# Shaping a nanobody against a DUF3791 protein

The starting design is a 125-residue nanobody modelled against a mostly helical site on a DUF3791 domain-containing protein from Prevotellaceae. All structures and binding effects here are computed predictions rather than laboratory measurements.

Target: MLRDSQLWMKIGRVCALLAERLDISPERAFDIFQNSKTCDLLHDERSLLYLMSDRYIVEDVVNEIALQA

Starting nanobody: DVQLVESGGGLVQPGGSLRLSCAASGRTISTYIMGWFRQAPGKEREFVVAIDRDGQTYDAVSLEGRFTISRDNAKNTVYLQINSLRPEDTAVYYCASRQEDYPSSDYYDEPSVYWGQGTLVTVSS

Modelled complex:
Amino acid sequence: MLRDSQLWMKIGRVCALLAERLDISPERAFDIFQNSKTCDLLHDERSLLYLMSDRYIVEDVVNEIALQA
Amino acid sequence: DVQLVESGGGLVQPGGSLRLSCAASGRTISTYIMGWFRQAPGKEREFVVAIDRDGQTYDAVSLEGRFTISRDNAKNTVYLQINSLRPEDTAVYYCASRQEDYPSSDYYDEPSVYWGQGTLVTVSS
Repeated sequence: MLRDSQLWMKIGRVCALLAERLDISPERAFDIFQNSKTCDLLHDERSLLYLMSDRYIVEDVVNEIALQA
Repeated sequence: DVQLVESGGGLVQPGGSLRLSCAASGRTISTYIMGWFRQAPGKEREFVVAIDRDGQTYDAVSLEGRFTISRDNAKNTVYLQINSLRPEDTAVYYCASRQEDYPSSDYYDEPSVYWGQGTLVTVSS
């Protein structure tokens, strides 16, 4: 499905930006993203979160982590 | 086509509450995904909350549950209840709608998203 490939590419970009944002390896960034509630929302088109930019999604993950601390 | 009109914005004090409405016309929205977004001056529009046709809600993690969406399909309207208002909640709030289907043959596609004109909420500090 076309949306699935677009989402997969968006996830790749988000993880690269998250790695930069947190100064961590791409593998660690993917692990953090994959376990986040932000990731769950991004995967569910009913949430409408996918309408937000890549950088927005990165900051949403960062904010989520900050709330857990 | 769906036309969305938000209302209920205004000036409120910190700690207060406000209920926004989004009246839809042109189409019945009972099968649509409906959502609220907001845009503060100088910032990107941000996701607040969504509700699907079955009534399941999807909340932005960073907003910690202060925002509650509901739908009244009989009135073709969705609502946003905002509690414990903070100055940071000052923004133009937009209603959005997206048809939920489908399509077996969509290889290009983005479902159309329809937006309202927005209603301003100002929280005085």

Numbering runs sequentially along each chain. The binder's Ile33, Ala50, Asp52, Tyr58 and Arg98 surround the target's Arg46–Leu48 stretch. Its framework residues Phe37 and Phe47 cover target Leu48 and Met52, while its CDR3 loop reaches target Leu2 and Arg3. Every substitution below is in the binder.

## The loops around target Arg46

Problem: Binder Glu100 forms a salt bridge with target Arg46, and binder Glu110 grazes target Gln6. Say we engineer E100D/E110G into CDR3: gain, loss, or no real change?

Solution: A predicted gain, making this the current lead. The shorter Asp100 only brushes target Arg46 and Gly110 has no lasting contact, but binder Tyr102 and Tyr107 now meet target Arg46 and Leu7, respectively. The loop may settle differently, though neither substitution can be credited alone.

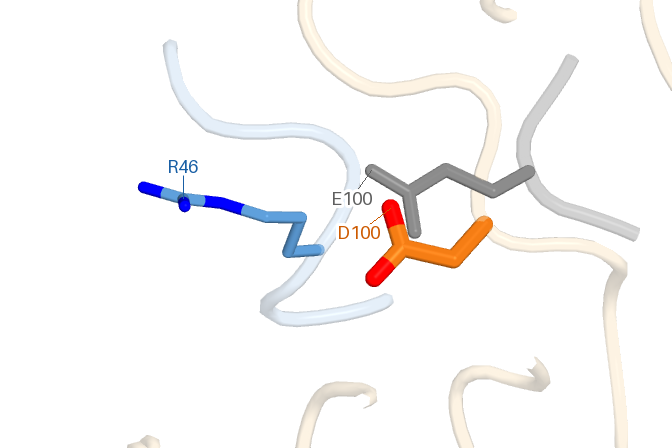
E100D beside target Arg46, with the old side chain gray, the new one orange and target residues blue. Dashes in these pictures mark polar contacts in a single prediction; the text goes by what most predictions agree on, which may be fewer bonds.

Problem: Gly35 in CDR1 skims target Leu48, while Asp52 in CDR2 pairs with target Arg46. Should G35D/D52S be avoided?

Solution: Yes, predicted binding drops. The binder sits differently, and neither new residue holds on to the target. Removing a charge partner or placing an acid near a leucine could each be responsible.

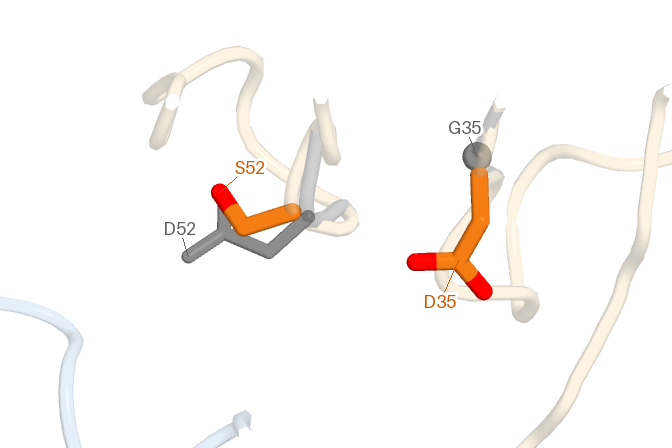
G35D/D52S, with the old binder laid onto the new pose.

Problem: Binder Arg98 touches target Leu48 and Tyr50, and binder Tyr102 rests on target Arg46. Binder Tyr107 nestles among target Leu7, Glu45 and Tyr50, hydrogen-bonding to Arg3 and the His43 and Asp44 backbone. Does R98K/Y102W/Y107H compromise recognition?

Solution: Yes, predicted recognition suffers badly, and the mutant cannot be placed reliably. A smaller histidine may fail to fill Tyr107's niche, but the other substitutions could matter too.

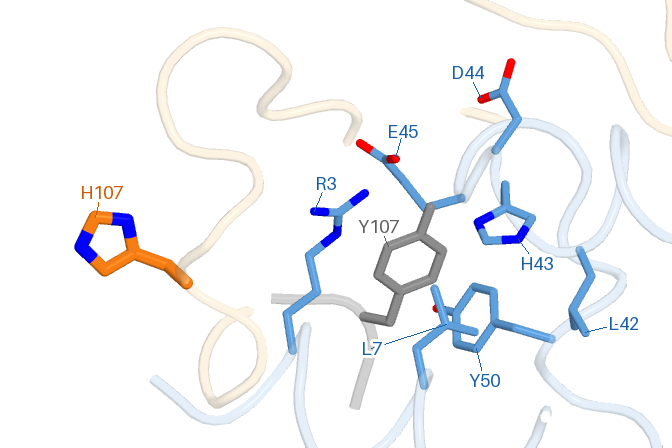
Y107H overlaid on the earlier pose, among target residues including Arg3, His43, Asp44 and Tyr50.

Problem: Ala50 in CDR2 lies against target Ser47 and Leu48, and the backbone of Ser104 in CDR3 hydrogen-bonds to target Glu45. With A50T/S104W, does binding rise, fall or hold?

Solution: It is predicted to rise, and this becomes the current lead. Thr50 keeps the packing and adds hydrogen bonds to the target backbone at Arg46 and Ser47. Trp104 leans on target Arg3 and bonds to Glu45. The small hydroxyl and the broad ring may both help.

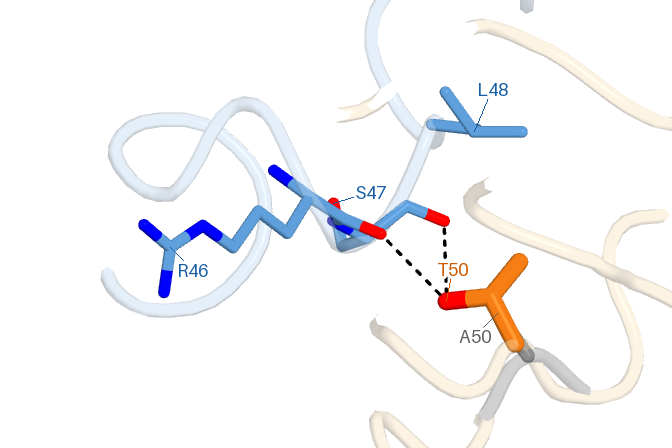
A50T beside target Arg46, Ser47 and Leu48.

Problem: Binder Asp52 lies against target Arg46 in a salt bridge. Should D52E be avoided?

Solution: Yes, predicted binding falls sharply, and no dependable arrangement emerges. Since the charge is unchanged, the extra methylene probably fits poorly here.

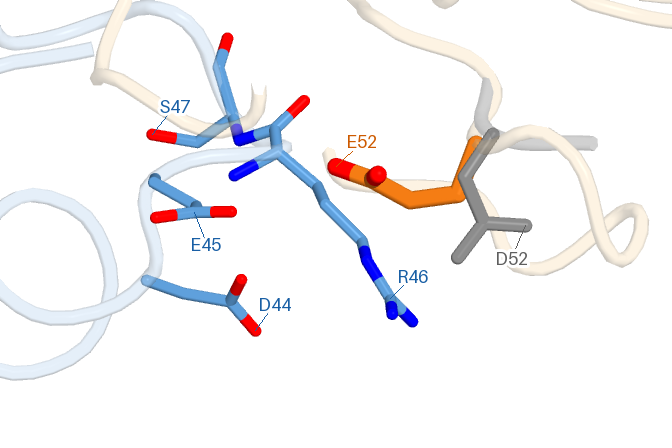
D52E overlaid on the earlier pose, near target Asp44, Glu45, Arg46 and Ser47.

## The face around target Glu45, Leu48 and Tyr50

Problem: Binder Arg98 rests on target Leu48 and hydrogen-bonds to Tyr50. Binder Trp104 engages target Arg3 and Glu45, and binder Tyr108 grazes that same arginine. Does R98K/W104R/Y108R compromise recognition?

Solution: Yes, severely in the model. Lys98 keeps the packing but loses the hydrogen bond, Arg104 disengages, and Arg108 meets target Gln6. Added positive charge near target Arg3 may compound the damage.

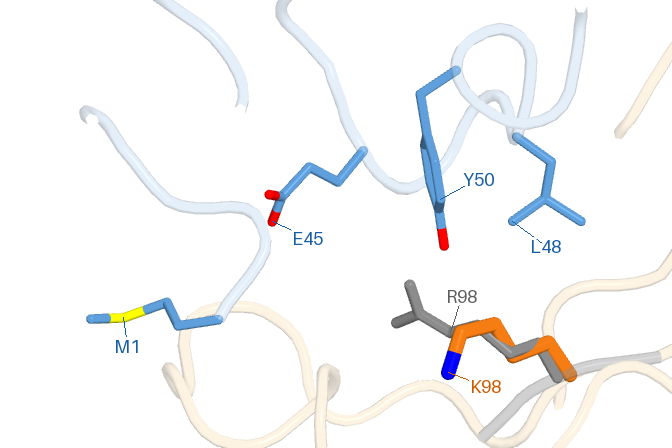
R98K with target Met1, Glu45, Leu48 and Tyr50.

Problem: Binder Arg98 holds target Leu48 and Tyr50, while binder Tyr102 and Tyr108 brush target Glu45 and Arg3, respectively. Say we introduce R98Q/Y102W/Y108I: gain, loss, or neither?

Solution: A large predicted loss. Gln98 preserves both contacts and Ile108's backbone bonds to target Gln6, but Trp102 finds no partner and binder Trp104 loses its bond to target Glu45. Reaching target Tyr50 is apparently insufficient, and arginine's charge may also matter.

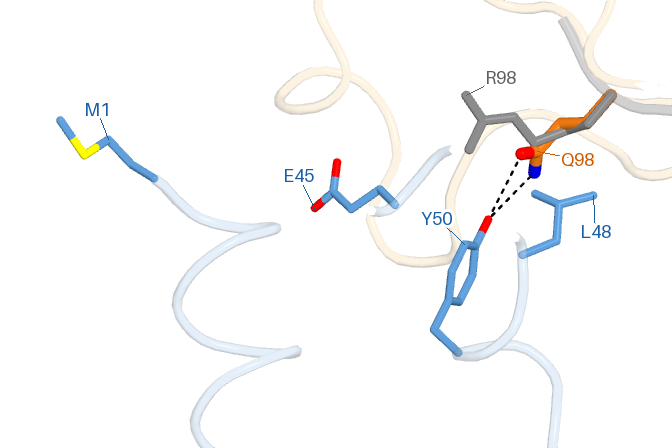
R98Q with target Met1, Glu45, Leu48 and Tyr50.

Problem: Binder Arg98 again starts against target Leu48 and Tyr50, with binder Tyr102 just reaching target Glu45. Should R98K/Y102E be avoided?

Solution: Yes, computed binding weakens. Lys98 misses the bond to target Tyr50, Glu102 makes no stable contact, and binder Trp104 leaves target Arg3. Lysine may lack the needed reach, and target Glu45 may repel the new acid.

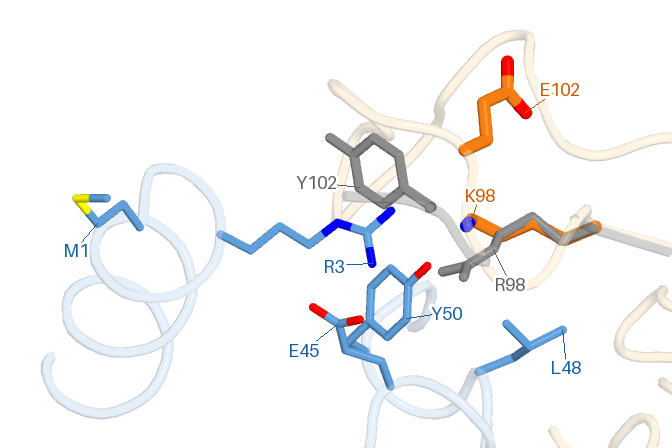
R98K/Y102E near target Arg3, Glu45, Leu48 and Tyr50.

Problem: Ile33 in CDR1 sits against target Arg46 and Leu48, and binder Trp104 contacts target Arg3 and Glu45. Does I33L/W104D compromise recognition?

Solution: Yes, predicted recognition declines. Leu33 keeps the same partners, but Asp104 loses both, and binder Tyr58 slips off target Leu41. An acid near target Glu45, or leucine's different branching, could explain it.

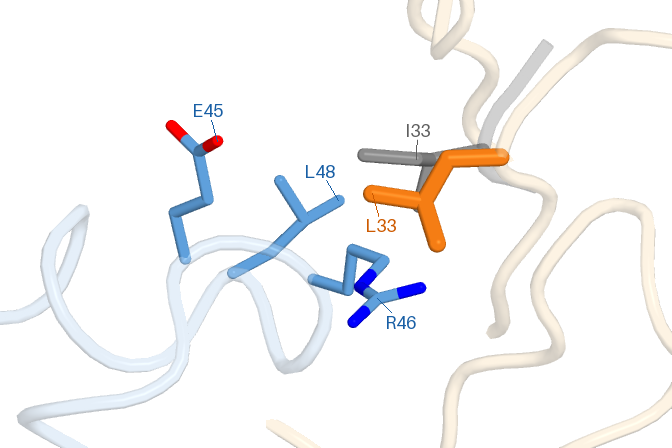
I33L beside target Glu45, Arg46 and Leu48.

## The rim and center of the interface

Problem: Thr31 in CDR1 and Asp54 in CDR2 have no regular target partners, and binder Asp59 skims target Leu41. Say we make T31N/D54S/D59F: gain, loss, or no real change?

Solution: A predicted gain, and all three join the current lead. The contacts do not explain it, as the new residues engage no more than the old. Binder Phe47 regains target Ser47, yet binder Asp52 loses its salt bridge and Trp104 its hydrogen bond.

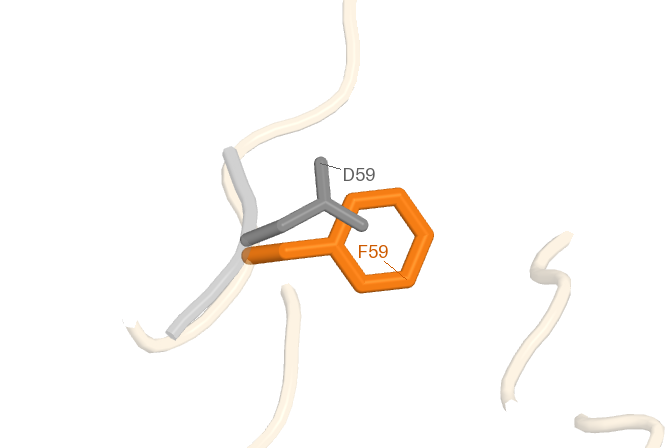
The binder's D59F substitution in close-up.

Problem: Binder Arg98 now forms a salt bridge with target Glu45 besides touching Leu48 and Tyr50, and binder Asp100 pairs with target Arg46. Should R98M/D100Y be avoided?

Solution: Yes, expected binding drops steeply, with no trustworthy placement. Both replacements are uncharged, so losing the salt bridges is a likely cause.

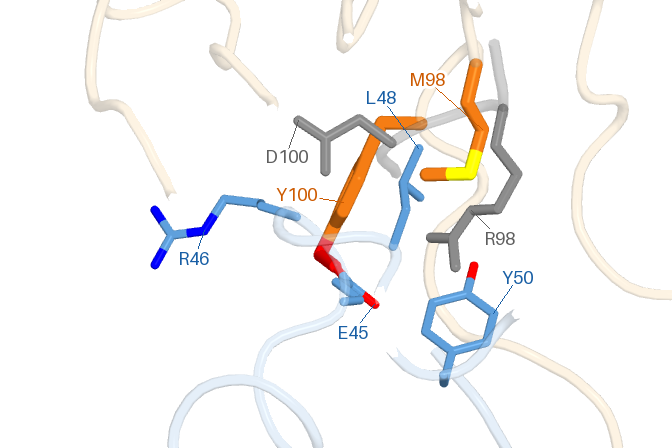
R98M/D100Y with target Glu45, Arg46, Leu48 and Tyr50.

Problem: Binder Trp104 leans on target Arg3, and binder Ser105 grazes target Leu2. Does W104G/S105R compromise recognition?

Solution: No, predicted recognition is about the same, and the current lead stays. Neither new residue keeps a contact, while binder Asp52 recovers its salt bridge with target Arg46. The tryptophan seems dispensable in this setting.

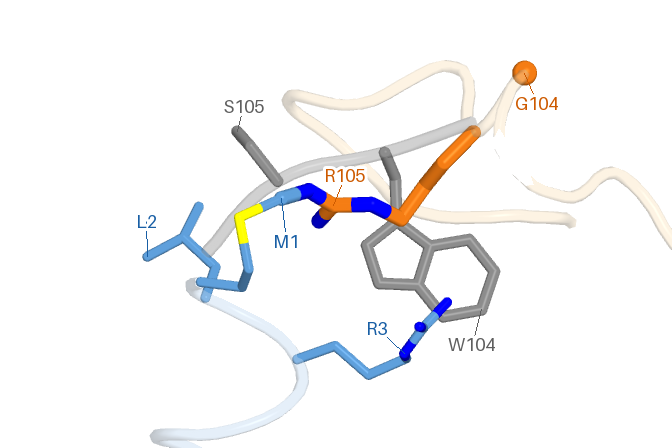
W104G/S105R near target Met1, Leu2 and Arg3, with the old binder laid onto the new pose.

Problem: Tyr58 in CDR2 spans target Leu41, Asp44, Arg46 and Ser47. With Y58L, does binding rise, fall or hold?

Solution: It falls greatly in the model. Leu58 touches the same residues, but binder Phe47 leaves target Met52, binder Thr50 loses its bond to target Ser47, and binder Asp100 loses its salt bridge. The flat ring probably helps seat the surrounding interface.

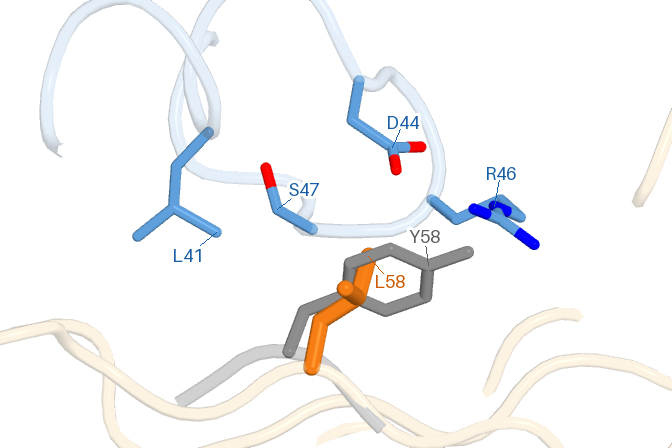
Y58L against target Leu41, Asp44, Arg46 and Ser47.

Problem: Binder Ile33 covers target Arg46 and Leu48, while binder Thr50 bonds to the target backbone at Arg46 and Ser47. Should I33P/T50A be avoided?

Solution: Yes, predicted binding is far poorer, and the placement becomes uncertain. Alanine removes the hydroxyl, but earlier designs dock with Ala50, so distortion of CDR1 by proline may contribute.

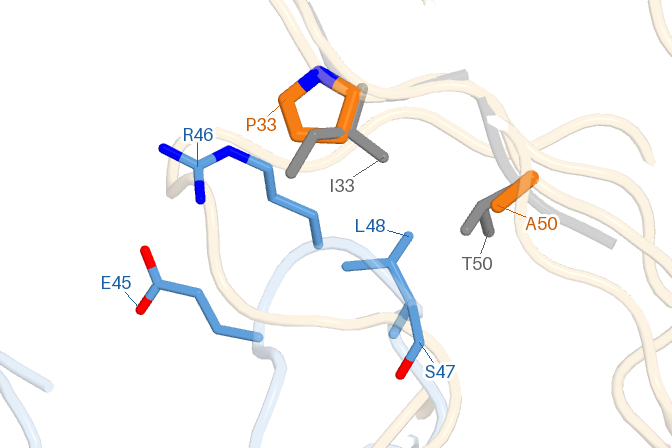
I33P/T50A overlaid on the earlier pose, near target Glu45, Arg46, Ser47 and Leu48.

## CDR3 between target Arg3 and Arg46

Problem: Binder Gly110 has no lasting contact with the target. Does G110E compromise recognition?

Solution: No, predicted recognition improves, and this becomes the current lead. The restored glutamate lightly touches target Arg3, Gln6, Glu45 and Tyr50, perhaps drawn by the arginine's charge. This hints that glycine is not the source of the E100D/E110G gain, although the background differs.

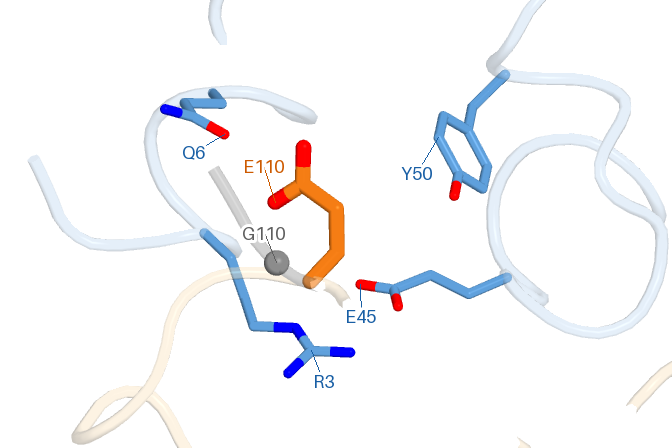
G110E near target Arg3, Gln6, Glu45 and Tyr50.

Problem: Binder Tyr102 rests on target Arg46, and binder Ser105 brushes target Arg3. Say we introduce Y102F/S105N: gain, loss, or neither?

Solution: A predicted loss. Neither replacement stays in contact, and binder Trp104 leaves target Arg3, though binder Tyr107 picks up target Met1. One or both lost hydroxyls may help position the loop.

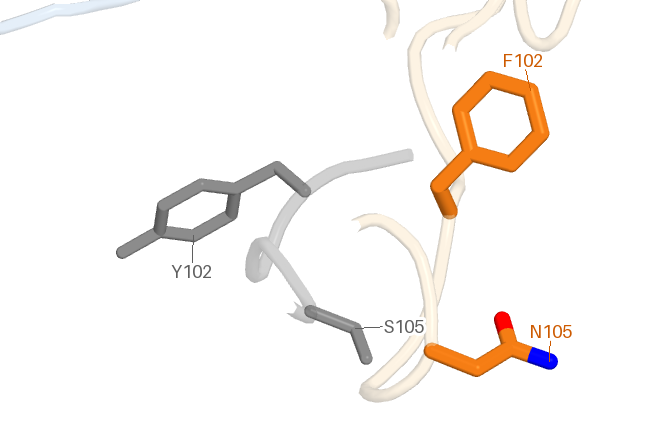
Y102F/S105N, with the old binder laid onto the new pose.

Problem: Binder Thr50 bonds to the target backbone, binder Asp100 grazes target Arg46, and binder Trp104 covers target Arg3, Glu45 and Arg46. Should T50A/D100E/W104S be avoided?

Solution: Yes, modelled binding drops. Ala50 retains packing without the hydrogen bonds, Glu100 lies against target Arg46, and Ser104 scarcely reaches target Arg3. The longer acid apparently cannot offset what is lost.

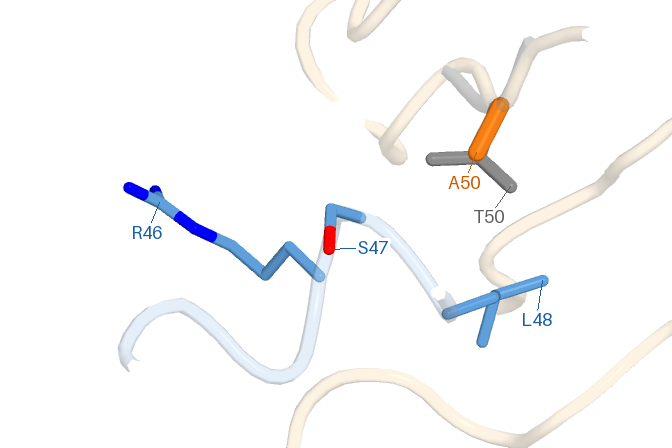
T50A beside target Arg46, Ser47 and Leu48.

## The whole interface

The best design is the G110E mutant, which differs from the start by T31N/A50T/D54S/D59F/E100D/S104W. It is predicted to bind far better than the starting nanobody, with a confidently modelled interface.

Final nanobody: DVQLVESGGGLVQPGGSLRLSCAASGRTISNYIMGWFRQAPGKEREFVVTIDRSGQTYFAVSLEGRFTISRDNAKNTVYLQINSLRPEDTAVYYCASRQDDYPWSDYYDEPSVYWGQGTLVTVSS

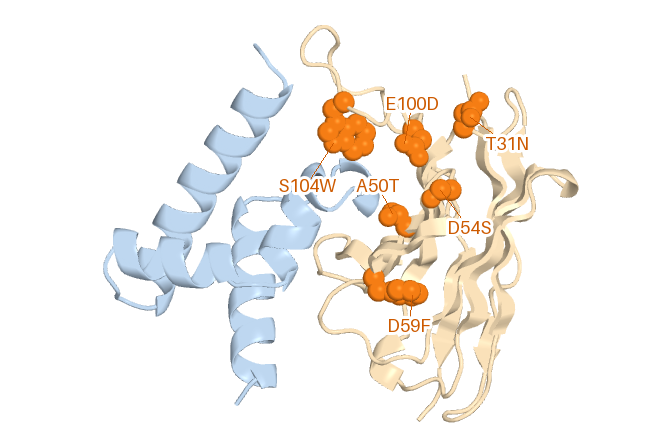
The final complex, with the target pale blue, the binder pale orange and side chains that differ from the start as orange spheres.

The predictions favor a binder that closely surrounds target Arg46, Ser47 and Leu48. Single substitutions give the clearest preferences in the binder: short aspartate over glutamate at 52, aromatic tyrosine over leucine at 58, and glutamate over glycine at 110. Combined substitutions suggest keeping branched Ile33, hydrogen-bonding Thr50, acidic Asp100 and Tyr102 with its hydroxyl. They also favor binder Arg98, which can engage target Glu45, Leu48 and Tyr50 at once.

The binder's unvaried Phe37, Phe47, Val113 and Trp115 supply hydrophobic cover for target Leu48, Leu49, Leu51 and Met52, while binder position 104 appears more negotiable. The models disfavor mutants that replace binder Arg98, put proline at 33, or bring new acids close to target Glu45 or Leu48, although each of these appears only alongside other substitutions.